# Shaping a minibinder against a helix-turn-helix regulator

The target, a bacterial helix-turn-helix transcriptional regulator: MTHTFTCGLDAVLFVMGGKWKPLIVYHLAHRTLRYGELRRSVGKVSDKVLAQQLKDLVADGIVARRDFGQIPPHVEYSLTPFGSSLSQALAQLCAWGTHHSAELEAIAERSASGNKGEQMGHNAGRTPGIVTTTPVRHCP

The starting minibinder, 86 residues long: DDDDDDDEDDFDDTEREALRRLRKLDPRLARRFKRVVKAYRRRIRRAKRRAGGADSPEVERLENQKWFIVGVHLMYVRQKEQQQAQ

Co-folded model of the target and the binder:
Amino acid sequence: MTHTFTCGLDAVLFVMGGKWKPLIVYHLAHRTLRYGELRRSVGKVSDKVLAQQLKDLVADGIVARRDFGQIPPHVEYSLTPFGSSLSQALAQLCAWGTHHSAELEAIAERSASGNKGEQMGHNAGRTPGIVTTTPVRHCP
Amino acid sequence: DDDDDDDEDDFDDTEREALRRLRKLDPRLARRFKRVVKAYRRRIRRAKRRAGGADSPEVERLENQKWFIVGVHLMYVRQKEQQQAQ
Repeated sequence: MTHTFTCGLDAVLFVMGGKWKPLIVYHLAHRTLRYGELRRSVGKVSDKVLAQQLKDLVADGIVARRDFGQIPPHVEYSLTPFGSSLSQALAQLCAWGTHHSAELEAIAERSASGNKGEQMGHNAGRTPGIVTTTPVRHCP
Repeated sequence: DDDDDDDEDDFDDTEREALRRLRKLDPRLARRFKRVVKAYRRRIRRAKRRAGGADSPEVERLENQKWFIVGVHLMYVRQKEQQQAQ
């Protein structure tokens, strides 16, 4: 599957799409883990789902998988340098969002209220959460 | 009724861990985090009712958004805890 990205942000959101990928990255940023340890740390995830999410992260170069080729099997997972930098960038995004929480709450409130431009008698329900105005400046 | 005063007891273990650590770091952020997670859980319940209790693309998308928020807050908390240790 090929996906064309315009900037780094949409690539990050694509790579981290999926219920378990942020938790996998979070735990692997702490230490290298064997499959069973990782499954236990991530929580209530099936083997099939976890294996697929790991396969995706390995293919994307976020996670490194090392197979020791032993009997019984021993496989370890860790973050690559690229994956570690991603984890740090996401933490900084959270810090930014925390600093601007009032503005972000206003955005969420507008999405829940529905329309901009029209008030009563317009398709007032469950309007999509499209943000109409967010002043975005270059980050230093 | 099914009020949200004790809804954090219904939180997943990971959600509870994030909330506990956020409370020690920044109580205002922890309260906002709890409010956001509860709002997502409420929206997910409503979406499940519309789908007759079955999975749906809307339920899946809301779940992914909630878990992305939780994971990013865990990454943030770890970073701040490491800064305090230094």

The site on the target includes nonpolar side chains such as V12, L13, M16, L23 and L90, a glycine loop at G17 and G18, and the rings of Y26 and H30. Its charged residues include D10, K19, R31 and E105. The binder has three helices and begins without a reliably modelled position on the target.

None of these binders has been made or tested, so all structures and binding effects are predictions. Each mutant is compared with the template, the best design so far, and its replacements carry forward only if it becomes the new template.

## The binder's helical surfaces

What do R to A at position 32, in helix 2, and W to Q at position 67, in helix 3, do for the binder?

Result: The pair is expected to hurt. It removes a positive charge and a large aromatic surface, but neither design docks reliably, so no contact explains the loss.

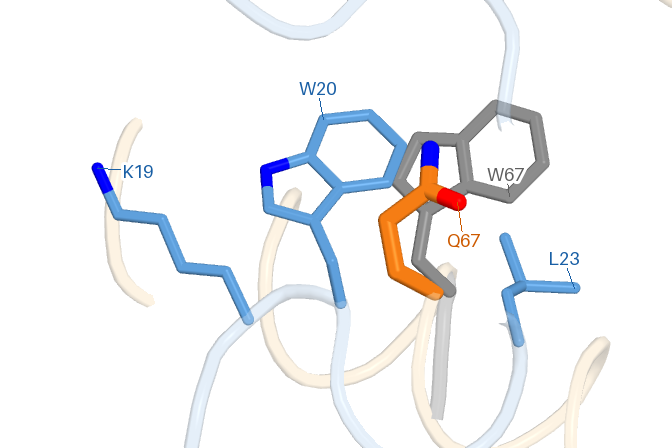
W to Q at position 67 near target K19, W20 and L23 (blue), with the old side chain (gray) overlaid on the pose of the new one (orange). Dashes in these pictures mark polar contacts in a single prediction; the text follows the consensus of the predictions, so the two can differ.

What follows from R to E at position 50 in helix 2, with F to Y at position 68, M to I at position 75 and Y to Q at position 76 in helix 3?

Result: This mutant is computed to be unfavorable. It reverses a charge and makes helix 3 more polar, yet gives no dependable interface to interpret.

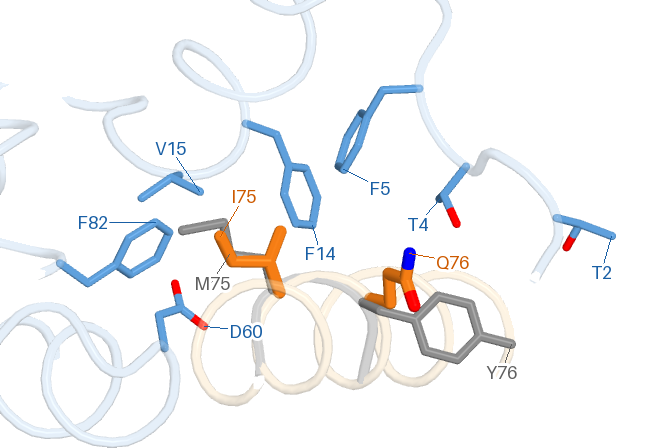
M to I at position 75 and Y to Q at position 76, overlaid in the mutant's pose near target F5, F14 and F82.

How about T to V at position 14, R to E at position 28, A to G at position 30 and Q to A at position 79?

Result: Predicted binding is essentially unchanged, and the template stays. The replacements span all three helices and leave the binder's placement unresolved.

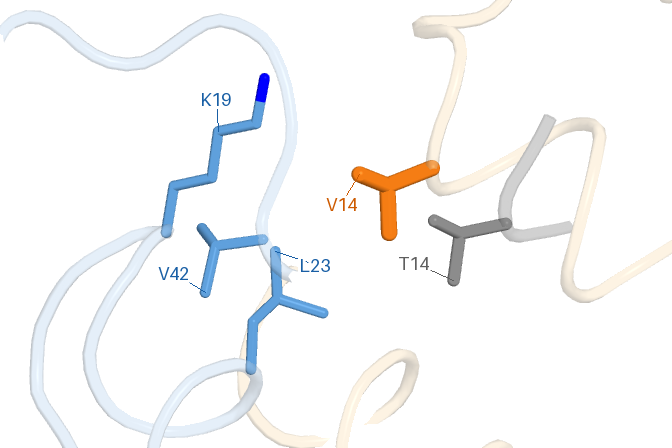
T to V at position 14 beside target K19, L23 and V42.

What comes of L to Y at position 29, R to F at position 32, F to R at position 68 and L to G at position 74?

Result: The set is predicted to destabilize the complex. Helix 2 gains two rings, while helix 3 gains a charge and a flexible glycine. Without a trustworthy pose, the cause remains open.

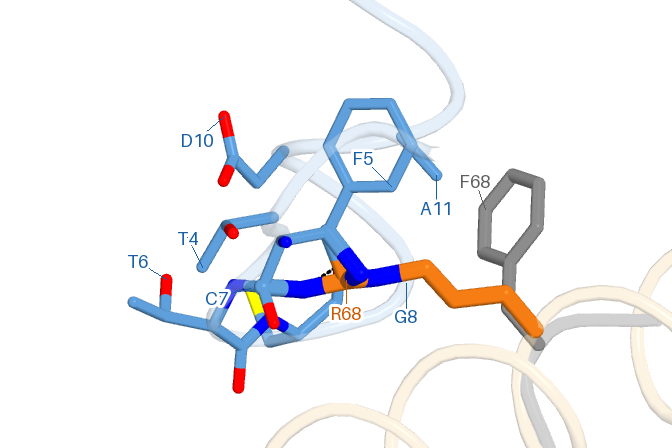
F to R at position 68, overlaid in the mutant's pose near target F5, C7 and D10.

## Helix 3 and the surface around target L90

What happens with F to L at position 68 and V to A at position 72?

Result: The pair is computed to be favorable and gives a new template. The binder now has a defined position, with its L68 against target V12 and L90 and its A72 against target L90. Smaller nonpolar side chains may let helix 3 settle closer, though neither replacement is tested alone.

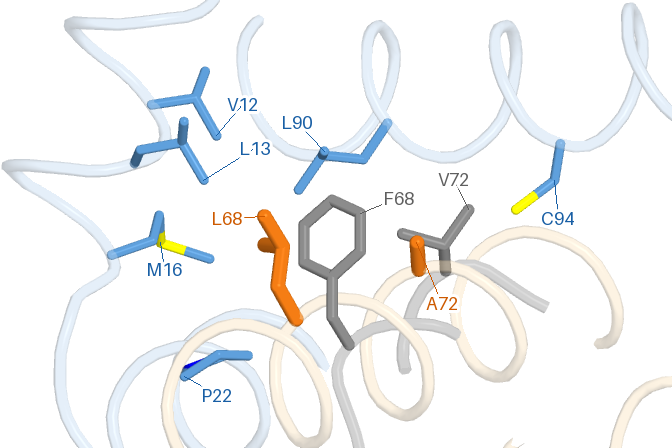
F to L at position 68 and V to A at position 72 among target V12, M16 and L90.

How does helix 3 respond to L to I at position 68 and Y to R at position 76?

Result: They are expected to hurt badly, and the defined pose disappears. Isoleucine branches nearer the backbone than leucine and may fit target V12 and L90 less well. Arginine puts a charge where tyrosine covers the largely nonpolar target A91, C94 and A95.

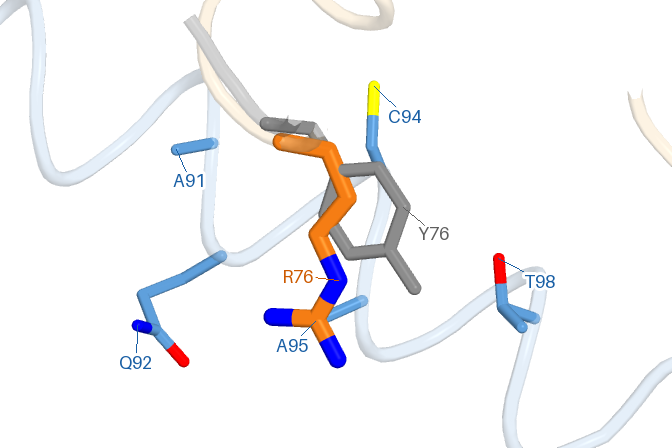
Y to R at position 76, laid onto the template's pose near target A91, C94 and A95.

What about N to T at position 64, L to Y at position 68, R to Y at position 78 and Q to T at position 79?

Result: These are predicted to destabilize the complex greatly, leaving no reliable placement. In the template, binder N64 and R78 hydrogen-bond to the target backbone at G18 and A29, respectively. Disturbing these anchors could be costly, as could a bulky ring at binder position 68.

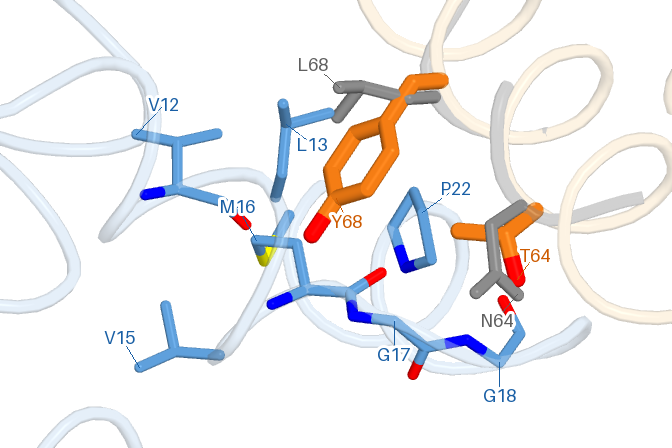
L to Y at position 68 and N to T at position 64, laid onto the template's pose near target V12, G17 and G18.

Where do T to V at position 14, N to D at position 64 and M to I at position 75 lead?

Result: The trio is predicted to stabilize the complex greatly, and all three enter the template. Binder V14 gives target L23 a fully nonpolar partner on helix 1, and binder D64 preserves the hydrogen bond to target G18. Binder I75 keeps methionine's contacts with target Y26, S87 and L90 but leaves V25. The binder also shifts, and its Q82 gains a hydrogen bond to target H30, so the credit cannot be assigned to one change.

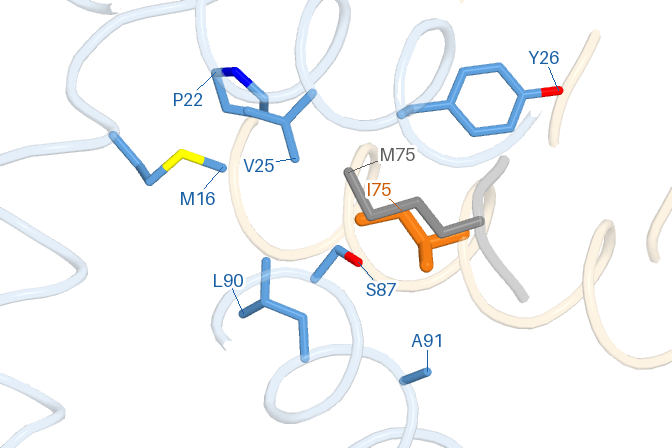
M to I at position 75 among target V25, Y26, S87 and L90.

What is the effect of D to A at position 12, A to L at position 72 and L to I at position 74?

Result: The mutant is computed to be highly unfavorable and no longer docks convincingly. Alanine cannot keep the salt bridge from the binder's loop residue D12 to target K19. Leucine at 72 may crowd target L90, and isoleucine at 74 reshapes the surface meeting target Y26.

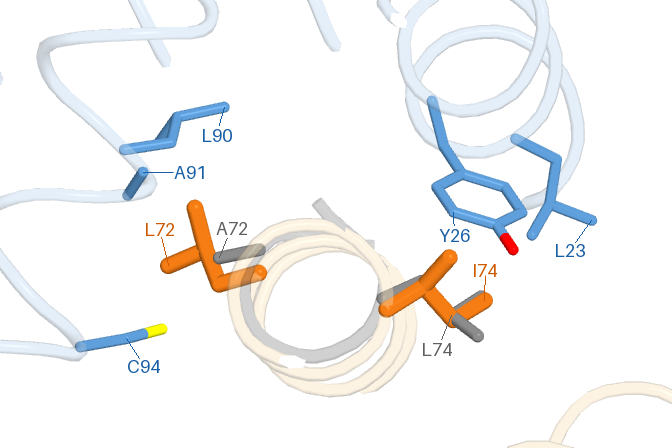
A to L at position 72 and L to I at position 74, laid onto the template's pose near target Y26 and L90.

How do V to T at position 14, L to F at position 68, G to I at position 71 and I to M at position 75 fare?

Result: They are expected to hurt severely, and the pose becomes uncertain. Three restore starting residues at points of nonpolar contact. The other adds bulk where binder G71 skims target P22 and Y26, possibly holding the helix away.

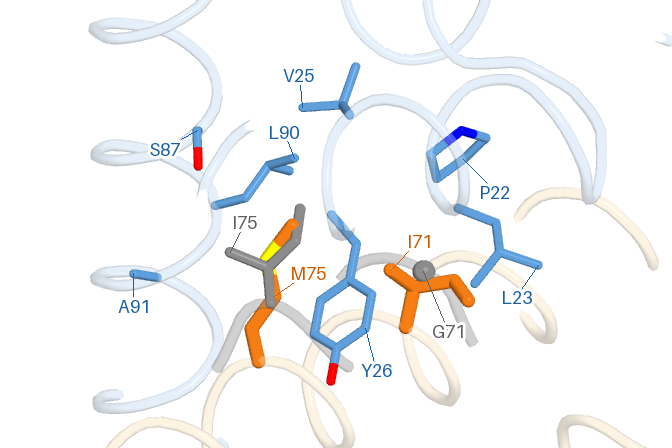
I to M at position 75 and G to I at position 71 near target P22, Y26 and L90.

What if the binder takes R to K at position 21, A to E at position 72, I to V at position 75 and R to I at position 78?

Result: The combination is predicted to destabilize the complex sharply, with no clear pose remaining. Glutamate would place a charge against nonpolar target L90, and valine offers less packing surface. The hydrogen bond from binder R21 to target Y26 is also at risk, as are binder R78's contacts with target A29 and H30.

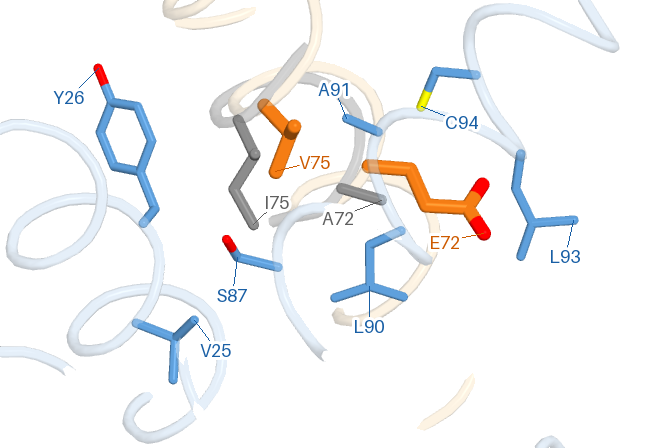
I to V at position 75 and A to E at position 72, laid onto the template's pose near target Y26, S87 and L90.

## Target H30 and the flanking contacts

What changes with D to E at position 13, A to R at position 39, Q to E at position 79 and Q to I at position 82?

Result: This set is expected to help, and the mutant becomes the template. Binder Q79 only grazes target A91, whereas E79 lies against target H30 and hydrogen-bonds to it. Binder I82 replaces a hydrogen bond to that histidine with packing. These contacts plausibly matter most, since binder positions 13 and 39 have little or no target contact. The gain comes despite binder R78 leaving target H30 and approaching the positive target R31.

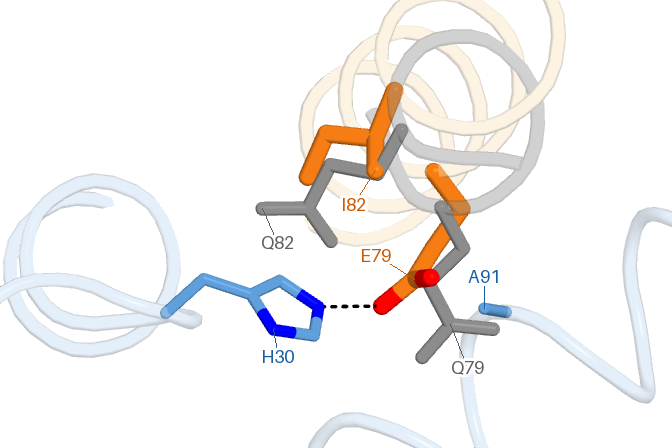
Q to E at position 79 and Q to I at position 82 with target H30 and A91.

What do D to I at position 12, R to Y at position 32, Y to W at position 76 and E to Y at position 79 bring?

Result: They are computed to be very unfavorable. In a shifted pose, binder Y32 reaches target L104 and binder W76 adds target A91 and T98. However, the salt bridge to target K19, the hydrogen bonds to target H30 and A29, and the contact with target V12 vanish. Added aromatic packing apparently cannot repay those losses.

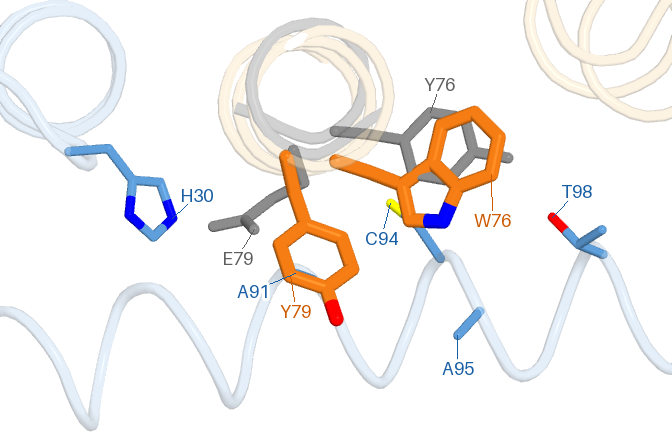
Y to W at position 76 and E to Y at position 79 near target H30, A91 and T98.

How does the complex respond to E to D at position 13, V to T at position 14, R to A at position 39 and L to F at position 68?

Result: These returns to starting residues are expected to hurt greatly. The contacts explain little: although the binder shifts, its T14 still meets target L23, and its F68 meets target V12, L13, M16 and L90, just as leucine does. Having the same neighbors need not mean fitting equally well.

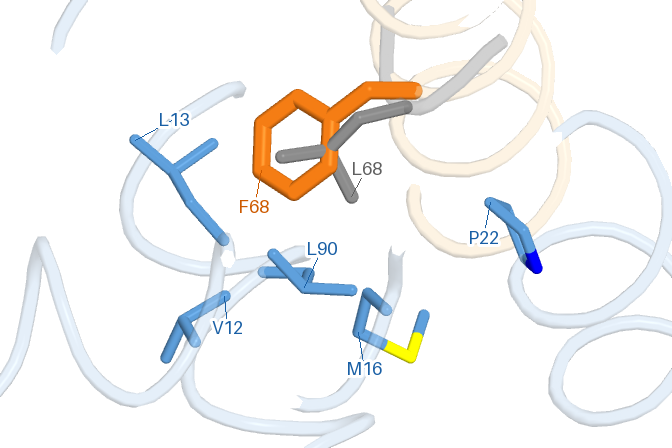
L to F at position 68 among target V12, L13, M16 and L90.

## Target L13 and the glycine loop

What happens on helix 3 with Q to M at position 65 and H to T at position 73?

Result: The pair is predicted to destabilize the complex. Methionine rests on target L13, which glutamine only brushes, but the shorter threonine nearly loses histidine's contact with target C94. Binder L68 also leaves target V12. These losses seem to outweigh the gains, which include binder R32 meeting target E105.

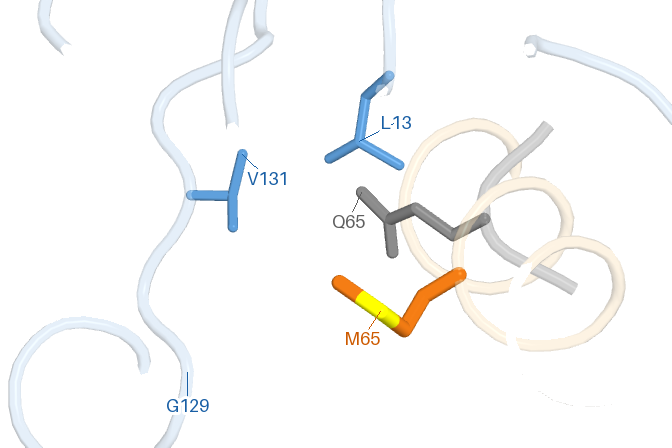
Q to M at position 65 near target L13, G129 and V131.

And Q to L at position 65, on its own?

Result: This replacement is computed to be favorable and joins the template. Leucine settles against target L13, a natural pairing of nonpolar side chains, and binder R78 gains contact with target R31. Since methionine also reaches target L13, the previous mutant's cost may lie at binder position 73.

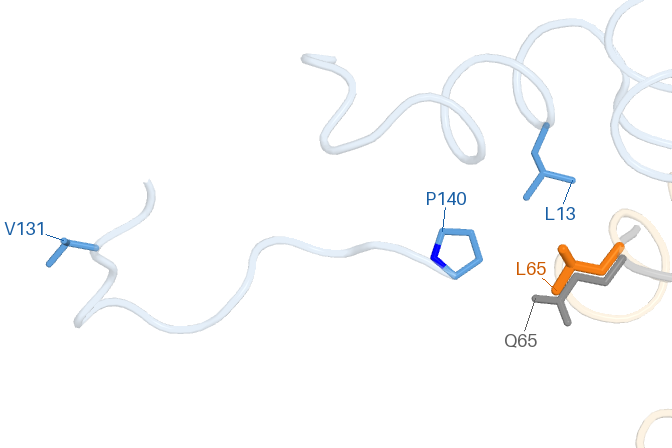
Q to L at position 65 near target L13, V131 and P140.

What does D to P at position 64 do by itself?

Result: It is predicted to destabilize the complex drastically, and the binder loses its defined placement. Binder D64 lies against target G17 and hydrogen-bonds to the backbone of target G18. Proline has no polar side chain to offer that loop and lacks a backbone NH, so it may also distort helix 3.

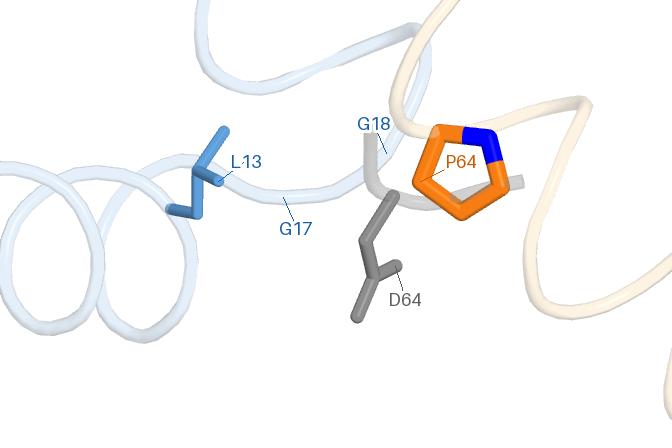
D to P at position 64 beside target L13, G17 and G18.

## The face around target Y26

What comes of G to I at position 71, I to M at position 75, V to A at position 77 and E to Q at position 79?

Result: The mutant is computed to be strongly unfavorable. Binder I71 now presses on target P22 and L23, and binder M75 adds target L90 and A91. Yet the hydrogen bonds to target H30 and A29 are lost, and binder L68 leaves target M16. Extra bulk in the middle of the helix may disturb contacts on either side.

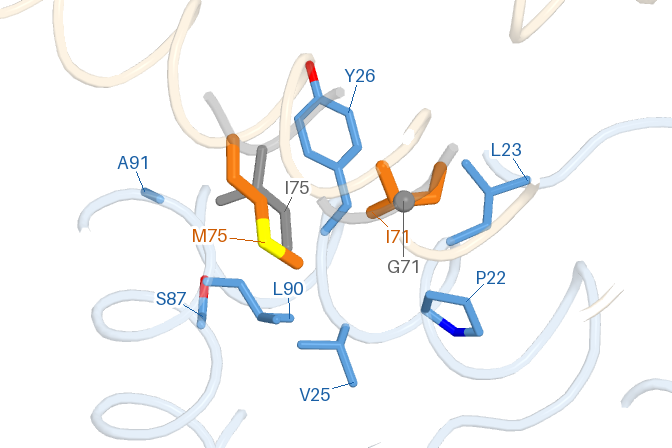
I to M at position 75 and G to I at position 71 among target P22, L23, Y26 and A91.

How about D to H at position 12, R to I at position 21, D to G at position 26 and E to I at position 79?

Result: Together they are expected to hurt considerably. The binder shifts, losing salt bridges to target K19 and E105 and hydrogen bonds to target G18, Y26 and H30. Its loop position 26 also loses a faint contact with target T98. Binder I21 and I79 meet target Y26 and A91, respectively, but such packing seems a poor substitute for directional polar bonds.

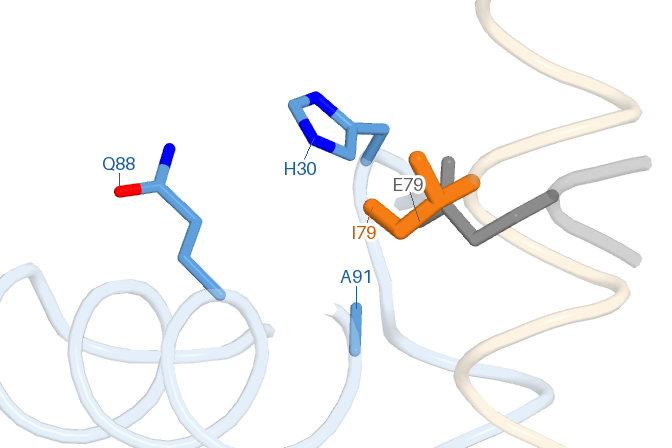
E to I at position 79 near target H30, Q88 and A91.

## The whole interface

The best design is the template formed by Q to L at position 65, and it is predicted to bind far better than the start. It carries the new residues E13, V14, R39, D64, L65, L68, A72, I75, E79 and I82.

Its sequence: DDDDDDDEDDFDEVEREALRRLRKLDPRLARRFKRVVKRYRRRIRRAKRRAGGADSPEVERLEDLKWLIVGAHLIYVREKEIQQAQ

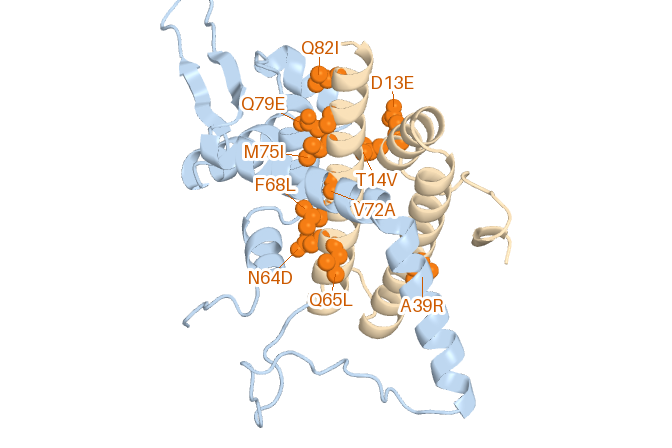
The whole final complex, with the target pale blue, the binder pale orange and side chains that differ from the start as orange spheres.

The predictions favor a closely fitted, mostly nonpolar face on binder helix 3. Leucine at 65 suits target L13, leucine at 68 suits target M16 and L90, and isoleucine at 75 suits target Y26 and S87, while binder G71 and A72 stay small. Alongside them, binder W67 covers target G18 and K19, binder L74 meets target Y26, and binder H73 and Y76 meet target C94.

They also favor polar anchors around that face. Binder D12, R28 and R61 form salt bridges with target K19, E105 and D10, respectively. Hydrogen bonds join binder D64 to target G18, binder R21 to target Y26, binder R78 to the target backbone at Y26, H27 and A29, and binder E79 to target H30. Binder V14 and I82 add nonpolar contact with target L23 and H30, respectively.

In the binder, the predictions disfavor proline at 64 and, less certainly because the replacements come in groups, aromatic rings at 68, bulk at 71, and bulk or charge at 72. Overall, they favor adding nonpolar contact only where the polar anchors stay intact.